# Edits to a minibinder against a RelE/StbE family toxin

The target is a type II toxin-antitoxin system mRNA interferase toxin of the RelE/StbE family, from the Microgenomates group.

Target sequence: MLKIKNTGRFDKEYRLLVQDNPELAGLVTKQVELFVKNPKDTRIRNHKLTKSMLGKWAFGVTGDIRIVYEWQGKNVVRFLAIGGHSEVYN

Starting 64-residue binder: MSEAEKKFDELFDELRPGHDAEEFVAALEFYGIIIKEIKENGEPSETTNEKFDKFVEAVKAKRQ

Here is the predicted structure of the unmutated complex.
């Protein structure tokens, strides 16, 4: 069973996105559900990150929005950020 | 900030150390539903408030 840890950054970014456009919440939850069911599902485009983000991963939500996360053990992930390409890779 | 948003602050803090993924996903979904209803109707519906309160109580009951 997968467990998810939240970070303050992810929480703040998620709330700002949804307050700006509530329709994004449905898209986020759908893609996170796919991730939880099978992280290798090709529809979410889950992939390792490189360079300054080595050791971290990202999967797509919609358009330019993605979730950056890291593994903290066999069945634990920590969601680090959500947002567009320029916001999350800093 | 509305009473619902204050409850979300507390809920997300409770989830931060780690929780079952299904409950984490449900919390994200509830936030979206509540914000949408606030924008459309000025407040969450009574049904949404009742479901959210039950959800929060269930999450808290699993913690010490």

All structures and binding outcomes described here are computed, and none is measured.

## L15I and F24W

The predicted effect of L15I with F24W is strongly unfavorable for binding, relative to the starting design, which serves as the first reference. In binder helix 2, Phe24 lies against target Ile4, Asn6, Phe10 and Phe79. Tryptophan keeps these partners, reaches target Val32 and hydrogen-bonds to Asn6, but binder Leu28 loses its backbone hydrogen bond to target Tyr14. In helix 1, Ile15 gives up leucine's marginal contact with target Ile4 and Asn6. The larger ring may displace helix 2, although the edits cannot be judged separately.

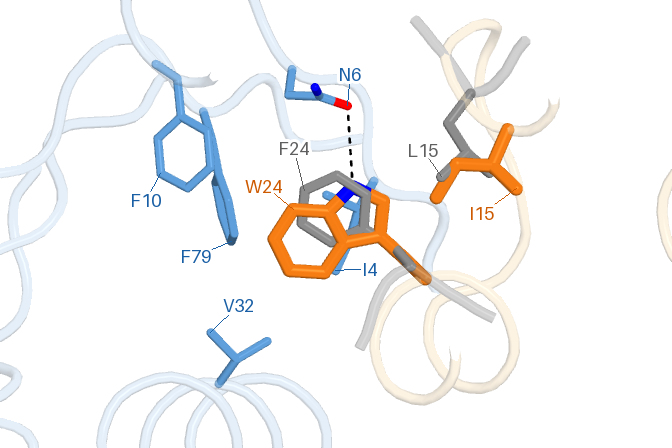
F24W and L15I, with old side chains in gray, new ones in orange, and target Ile4, Asn6, Phe10, Val32 and Phe79 in blue. Here and below, any dashes link polar atoms that lie close in one sampled model; some don't hold up in repeat predictions, and the text doesn't count them.

## R16T and Y31G

After R16T and Y31G, the predicted affinity is much lower. Tyr31, in binder helix 2, covers target Tyr14, Arg15 and Val18 and hydrogen-bonds to Gln19, whereas glycine makes no lasting contact. Binder position 16, in helix 1, only grazes the target before and after. Removing the ring and placing flexible glycine in a helix could both be costly, though R16T may contribute.

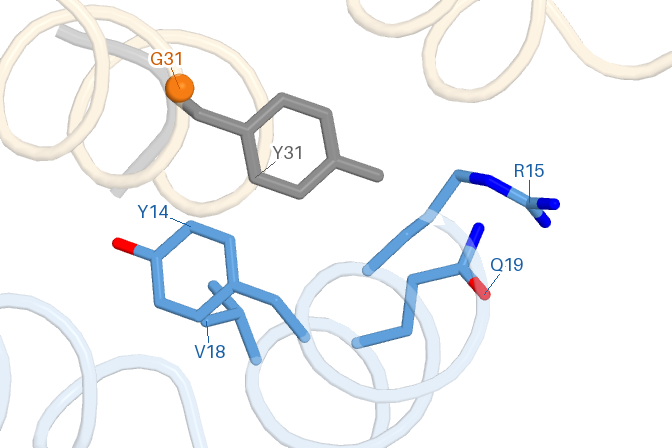
Y31G with target Tyr14, Arg15, Val18 and Gln19.

## F24L

What F24L does to predicted binding is improve it. Binder Leu24 keeps target Ile4 and Phe79 while releasing Asn6 and Phe10, and the backbone of binder Glu5 gains a hydrogen bond to target Arg15. A smaller hydrophobic side chain may let the helices settle better against the target. This mutant becomes the reference.

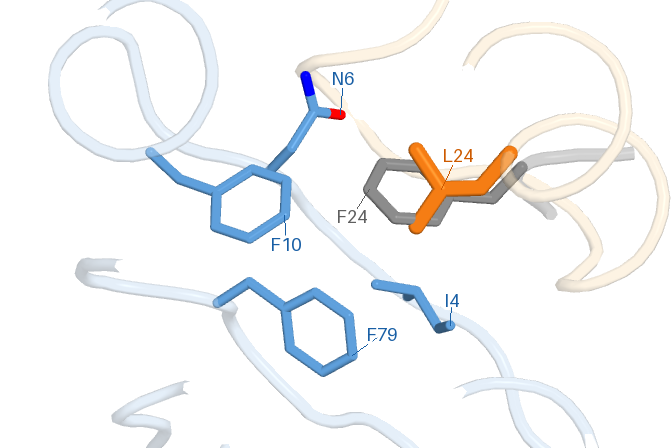
F24L with target Ile4, Asn6, Phe10 and Phe79.

## E5N

The E5N mutant is expected to bind more loosely than the reference. Glu5, in binder helix 1, forms a salt bridge with target Arg15 and a hydrogen bond to target Gln19. Asparagine retains only the bond from its own backbone to Arg15, presumably because it lacks glutamate's charge and reach.

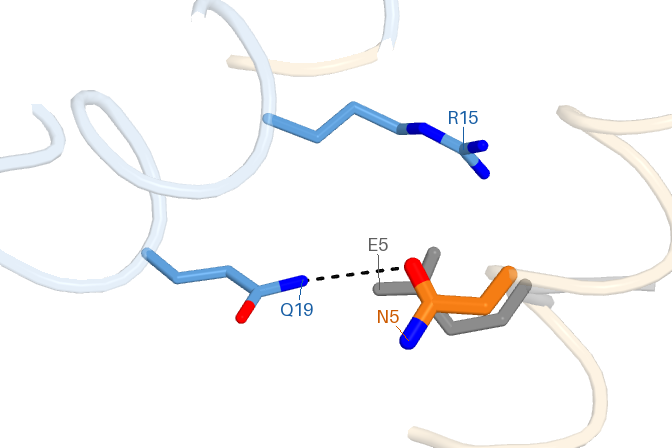
E5N with target Arg15 and Gln19.

## L28I

The computed effect of L28I is unfavorable for binding. In binder helix 2, isoleucine preserves leucine's packing and backbone hydrogen bond with target Tyr14 and adds target Val28. However, binder Val25 no longer rests on target Thr29, nor binder Tyr31 on target Gln19. Branching close to the backbone may shift the helix at the expense of these neighbors.

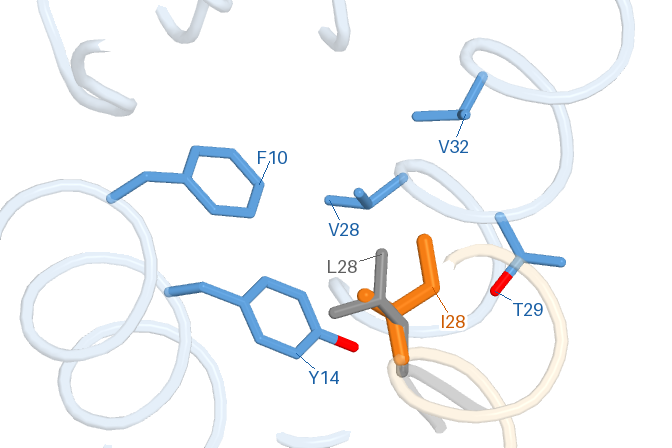
L28I with target Phe10, Tyr14, Val28, Thr29 and Val32.

## K39P

After K39P, the modelled affinity is far lower. Lys39, in binder helix 2, hydrogen-bonds to the backbone of target Gln19 and lies against target Pro22. The mutant cannot be placed reliably on the target. Proline cannot donate that hydrogen bond and tends to disrupt helices, and either property could explain the loss.

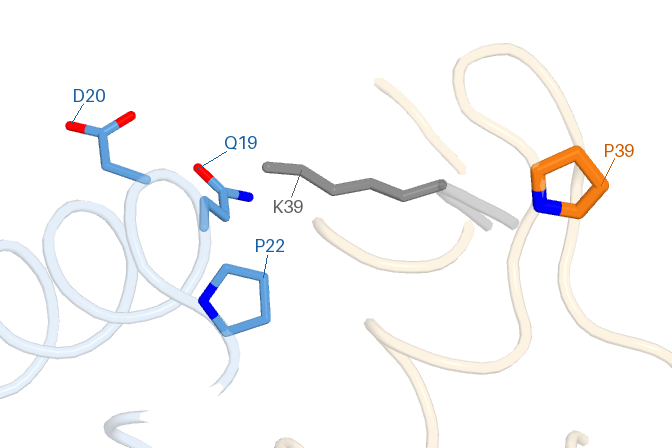
K39P with target Gln19, Asp20 and Pro22.

## D9Y and H19W

What D9Y and H19W together do to predicted binding is strengthen it. In binder helix 1, the salt bridge from Asp9 to target Arg15 gives way to a tyrosine that lies against Arg15 and hydrogen-bonds to target Gln19. In the binder loop, Trp19 keeps histidine's backbone pairing with target Ile4 but not its side-chain hydrogen bond.

Binder Arg16 now pairs backbones with target Asn6, and binder Phe8 replaces Phe12 against target Arg15, while binder Glu5 loses its bonds to that arginine. The gain may come from this wider rearrangement and cannot be assigned to either edit. Both join F24L in the new reference.

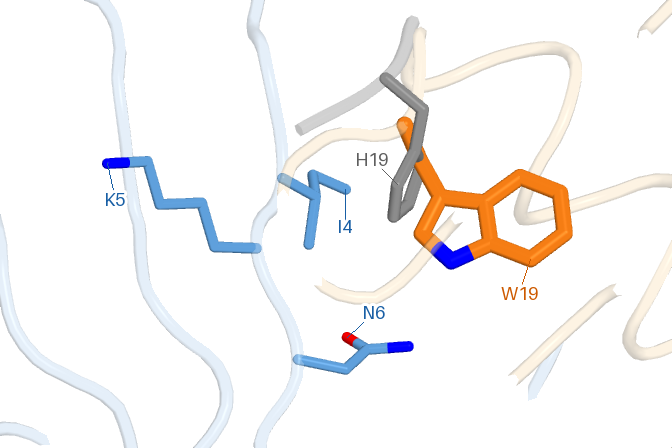
H19W with target Ile4, Lys5 and Asn6.

## L24T

The L24T mutant is predicted to bind far more loosely than the reference. Binder Thr24 still meets target Ile4 but loses Phe79, and the backbone bond between binder Arg16 and target Asn6 disappears. Binder Tyr9 also switches its hydrogen bond from target Gln19 to Arg15. Threonine is probably too short and polar for the hydrophobic patch that leucine covers.

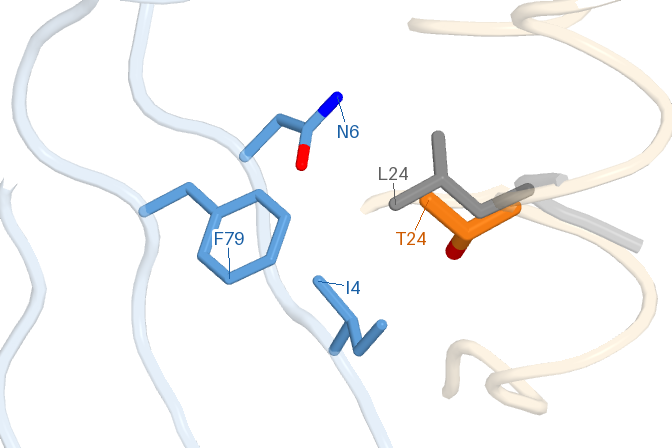
L24T with target Ile4, Asn6 and Phe79.

## W19Y

The modelled effect of W19Y is strongly unfavorable for binding. Binder Tyr19 pairs with the backbone of target Ile4 just as tryptophan does, so its own contacts do not explain the result. Elsewhere, binder Phe8 leaves target Arg15, binder Arg16 loses its backbone bond to target Asn6, and binder Asp20 loses its salt bridge to target Lys3. Tryptophan may support a loop shape that positions these residues.

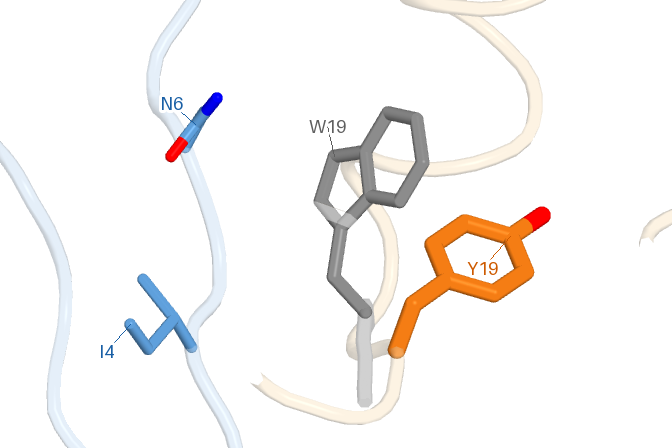
W19Y with target Ile4 and Asn6.

## L28H and K39D

After L28H and K39D, the expected affinity is much lower, and no dependable binding orientation emerges. In helix 2 of the reference, Leu28 rests on target Tyr14, and Lys39 hydrogen-bonds to the backbone of target Gln19 and Asp20. Histidine brings polarity to a hydrophobic contact, and aspartate cannot donate to backbone carbonyls. Either edit or both may be responsible.

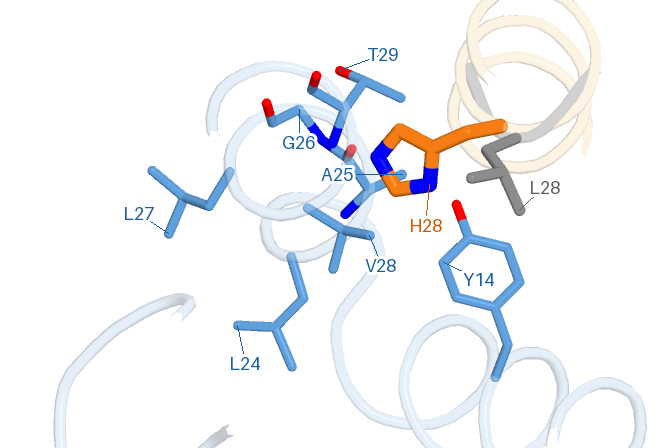
L28H, overlaid on the reference pose, with target residues including Tyr14, Ala25, Val28 and Thr29.

## P17H

What P17H does to predicted binding is essentially nothing. Proline and histidine at this binder loop position both merely brush target Lys5, which suggests that the side chain contributes little to the interface. The reference keeps Pro17.

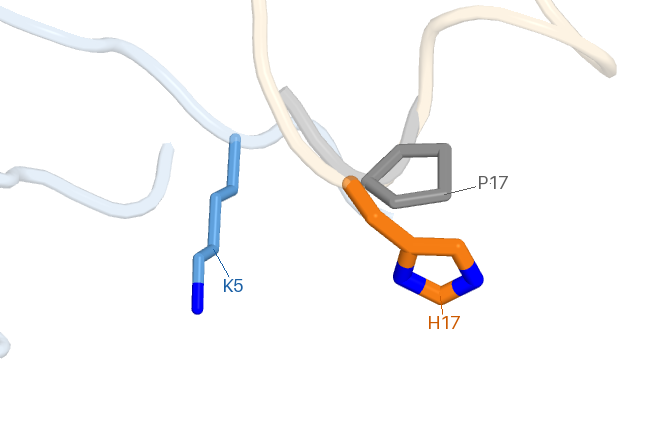
P17H with target Lys5.

## Y31D

The Y31D mutant is expected to bind much more weakly than the reference, and its position on the target is uncertain. Binder Tyr31 spans target Tyr14, Arg15 and Val18 while hydrogen-bonding to Gln19. A short carboxylate probably cannot cover that surface, even with a positive charge nearby. The glycine-containing mutant is also consistent with a need for the ring.

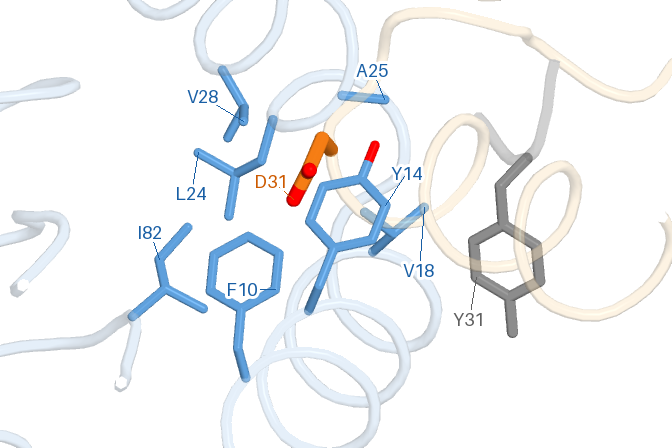
Y31D, overlaid on the reference pose, with target residues including Phe10, Tyr14, Val18 and Val28.

## A21Y and L28Q

The predicted effect of A21Y with L28Q is strongly unfavorable for binding, with no reliable model of the complex. Ala21, early in binder helix 2, pairs backbones with target Leu2 and nestles among Leu2, Ile4 and Val36. Tyrosine may be too large there, while glutamine makes binder position 28 polar beside target Tyr14. Their separate shares are unknown.

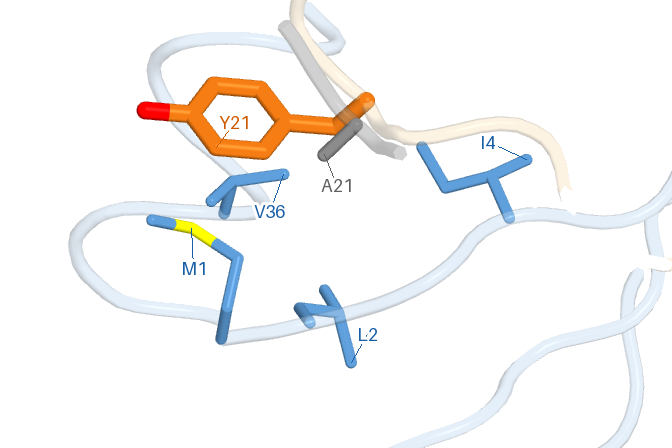
A21Y with target Met1, Leu2, Ile4 and Val36.

## L28K

After L28K, the computed affinity is far lower. Binder Leu28 sits against target Tyr14, but the lysine mutant finds no well-defined placement. Burying a charge beside this ring is likely to be costly. This single edit supports the dislike of polar side chains suggested by the double mutants carrying histidine or glutamine here.

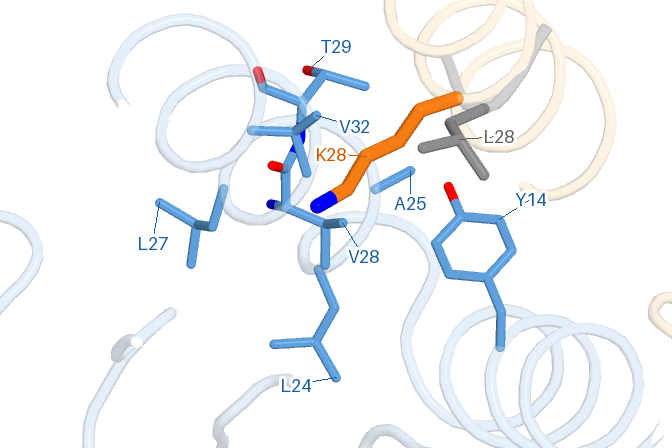
L28K, overlaid on the reference pose, with target residues including Tyr14, Val28, Thr29 and Val32.

## Y9E and L28Y

What Y9E and L28Y do to modelled binding is reduce it. Binder Glu9 forms a salt bridge with target Arg15 but lacks tyrosine's hydrogen bond to Gln19. Binder Tyr28 keeps the contacts with target Tyr14, adds Val28 and Val32, and hydrogen-bonds to Asn6. Meanwhile, binder Lys36 leaves target Pro22, and binder Lys39 loses its bond to the backbone of target Asp20. The larger ring may lift that end of helix 2, though its effect is not isolated.

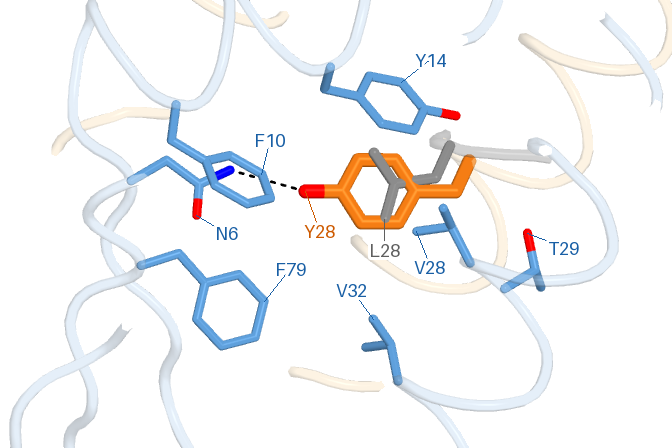
L28Y with target residues including Asn6, Tyr14, Val28 and Val32.

## R16K and V25S

The mutant with R16K and V25S is predicted to bind less tightly than the reference. Binder Arg16 pairs backbones with target Asn6, lies along Asn6, Thr7 and Gly8, and forms a salt bridge with Asp11. Lysine only skims target Lys5, suggesting that charge alone does not hold these contacts. In binder helix 2, Ser25 gains a hydrogen bond to target Glu33 but loses valine's hydrophobic contact with Val32. Either loss could matter.

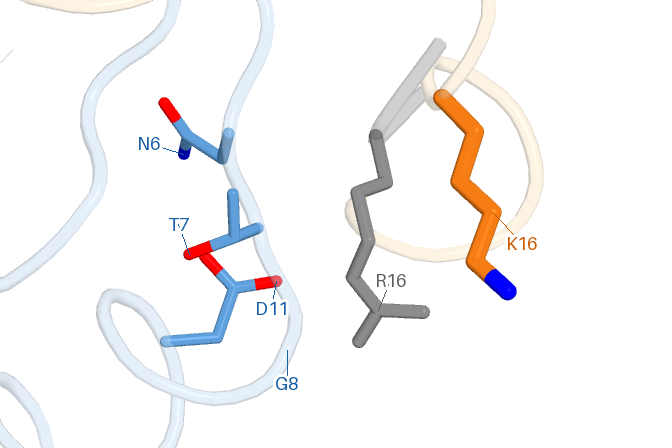
R16K with target Asn6, Thr7, Gly8 and Asp11.

## F12W and L24V

The expected effect of F12W with L24V is unfavorable for binding. In binder helix 1, Trp12 keeps phenylalanine's contact with target Asp11, adds a hydrogen bond to it and reaches Asn6. Binder Arg16 loses its packing and backbone bond with that asparagine, and binder Val24 meets target Ile4 but not Phe79. Crowding at position 12 and insufficient reach at position 24 are both plausible causes.

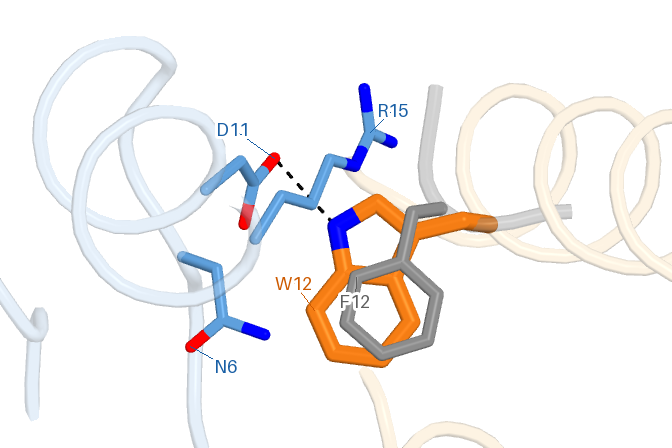
F12W with target Asn6, Asp11 and Arg15.

## F12Y

After F12Y, the predicted affinity is lower. Binder Tyr12 stays against target Asp11 and gains a hydrogen bond to Asn6. However, binder Arg16 loses its backbone pairing with Asn6, binder Phe8 leaves target Arg15, and binder Tyr9 loses its bond to target Gln19. As with tryptophan, engaging Asn6 from this position may disturb a better arrangement.

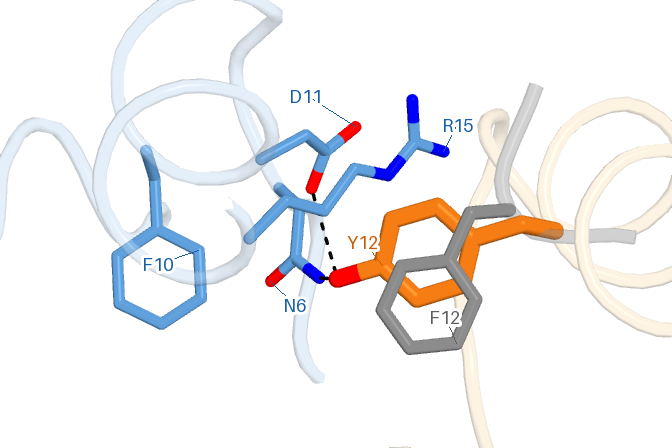
F12Y with target Asn6, Phe10, Asp11 and Arg15.

## A21M

What A21M does to computed binding is reduce it sharply. Binder Met21 retains only target Val36, losing alanine's packing with Leu2 and Ile4 and its backbone bond to Leu2. Binder Val25 also separates from target Val32. The longer side chain probably holds the backbones apart, which would also fit the mutant with tyrosine here.

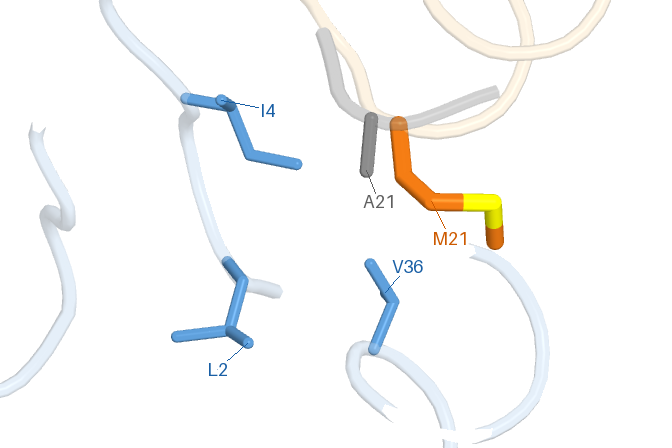
A21M with target Leu2, Ile4 and Val36.

## D9Y, H19W and F24L combined

The best design carries D9Y, H19W and F24L. It is predicted to bind far better than the starting design, and its interface is modelled with confidence.

Final sequence: MSEAEKKFYELFDELRPGWDAEELVAALEFYGIIIKEIKENGEPSETTNEKFDKFVEAVKAKRQ

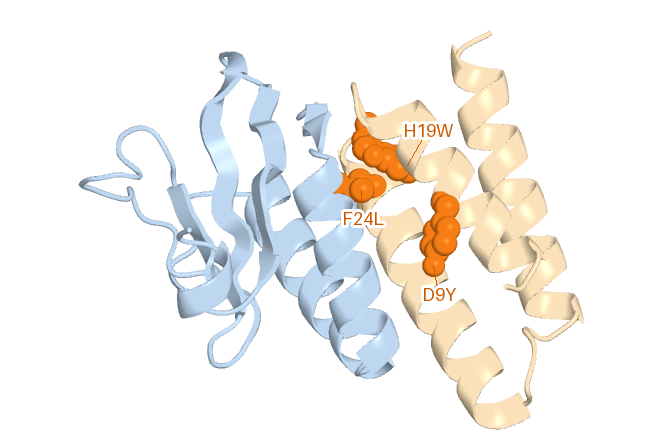
The whole final complex, with the target in pale blue, the binder in pale orange and the side chains changed by D9Y, H19W and F24L as orange spheres.

The predictions favor a binder that pairs its backbone with target Leu2, Ile4 and Asn6, through binder positions 21, 19 and 16 respectively. They prefer small alanine at 21, tryptophan at 19, and arginine at 16, which also reaches target Asp11. Binder Asp20 adds a salt bridge to target Lys3, while binder position 17 tolerates histidine.

Along binder helix 2, they favor medium-sized hydrophobic side chains: Leu24 against target Ile4 and Phe79, Val25 against target Val32, and Leu28 against target Tyr14. Farther along, the binder's aromatic Tyr31, hydrophobic Ile35 and long Lys36 and Lys39 cover the target surface from Tyr14 to Pro22, with Lys39 donating to the backbone. In helix 1, the favored design sets aromatic Phe8 and Tyr9 against target Arg15, and Phe12 against target Asp11. Several of these preferences rest on paired edits or on contacts alone.

The predictions disfavor bulk at binder position 21, large rings or short side chains at 24, and polar, charged or beta-branched residues at 28. They also argue against removing the ring at 31, enlarging the ring at 12, or placing proline at 39. An added local contact tends not to pay when it costs backbone pairing or neighboring packing.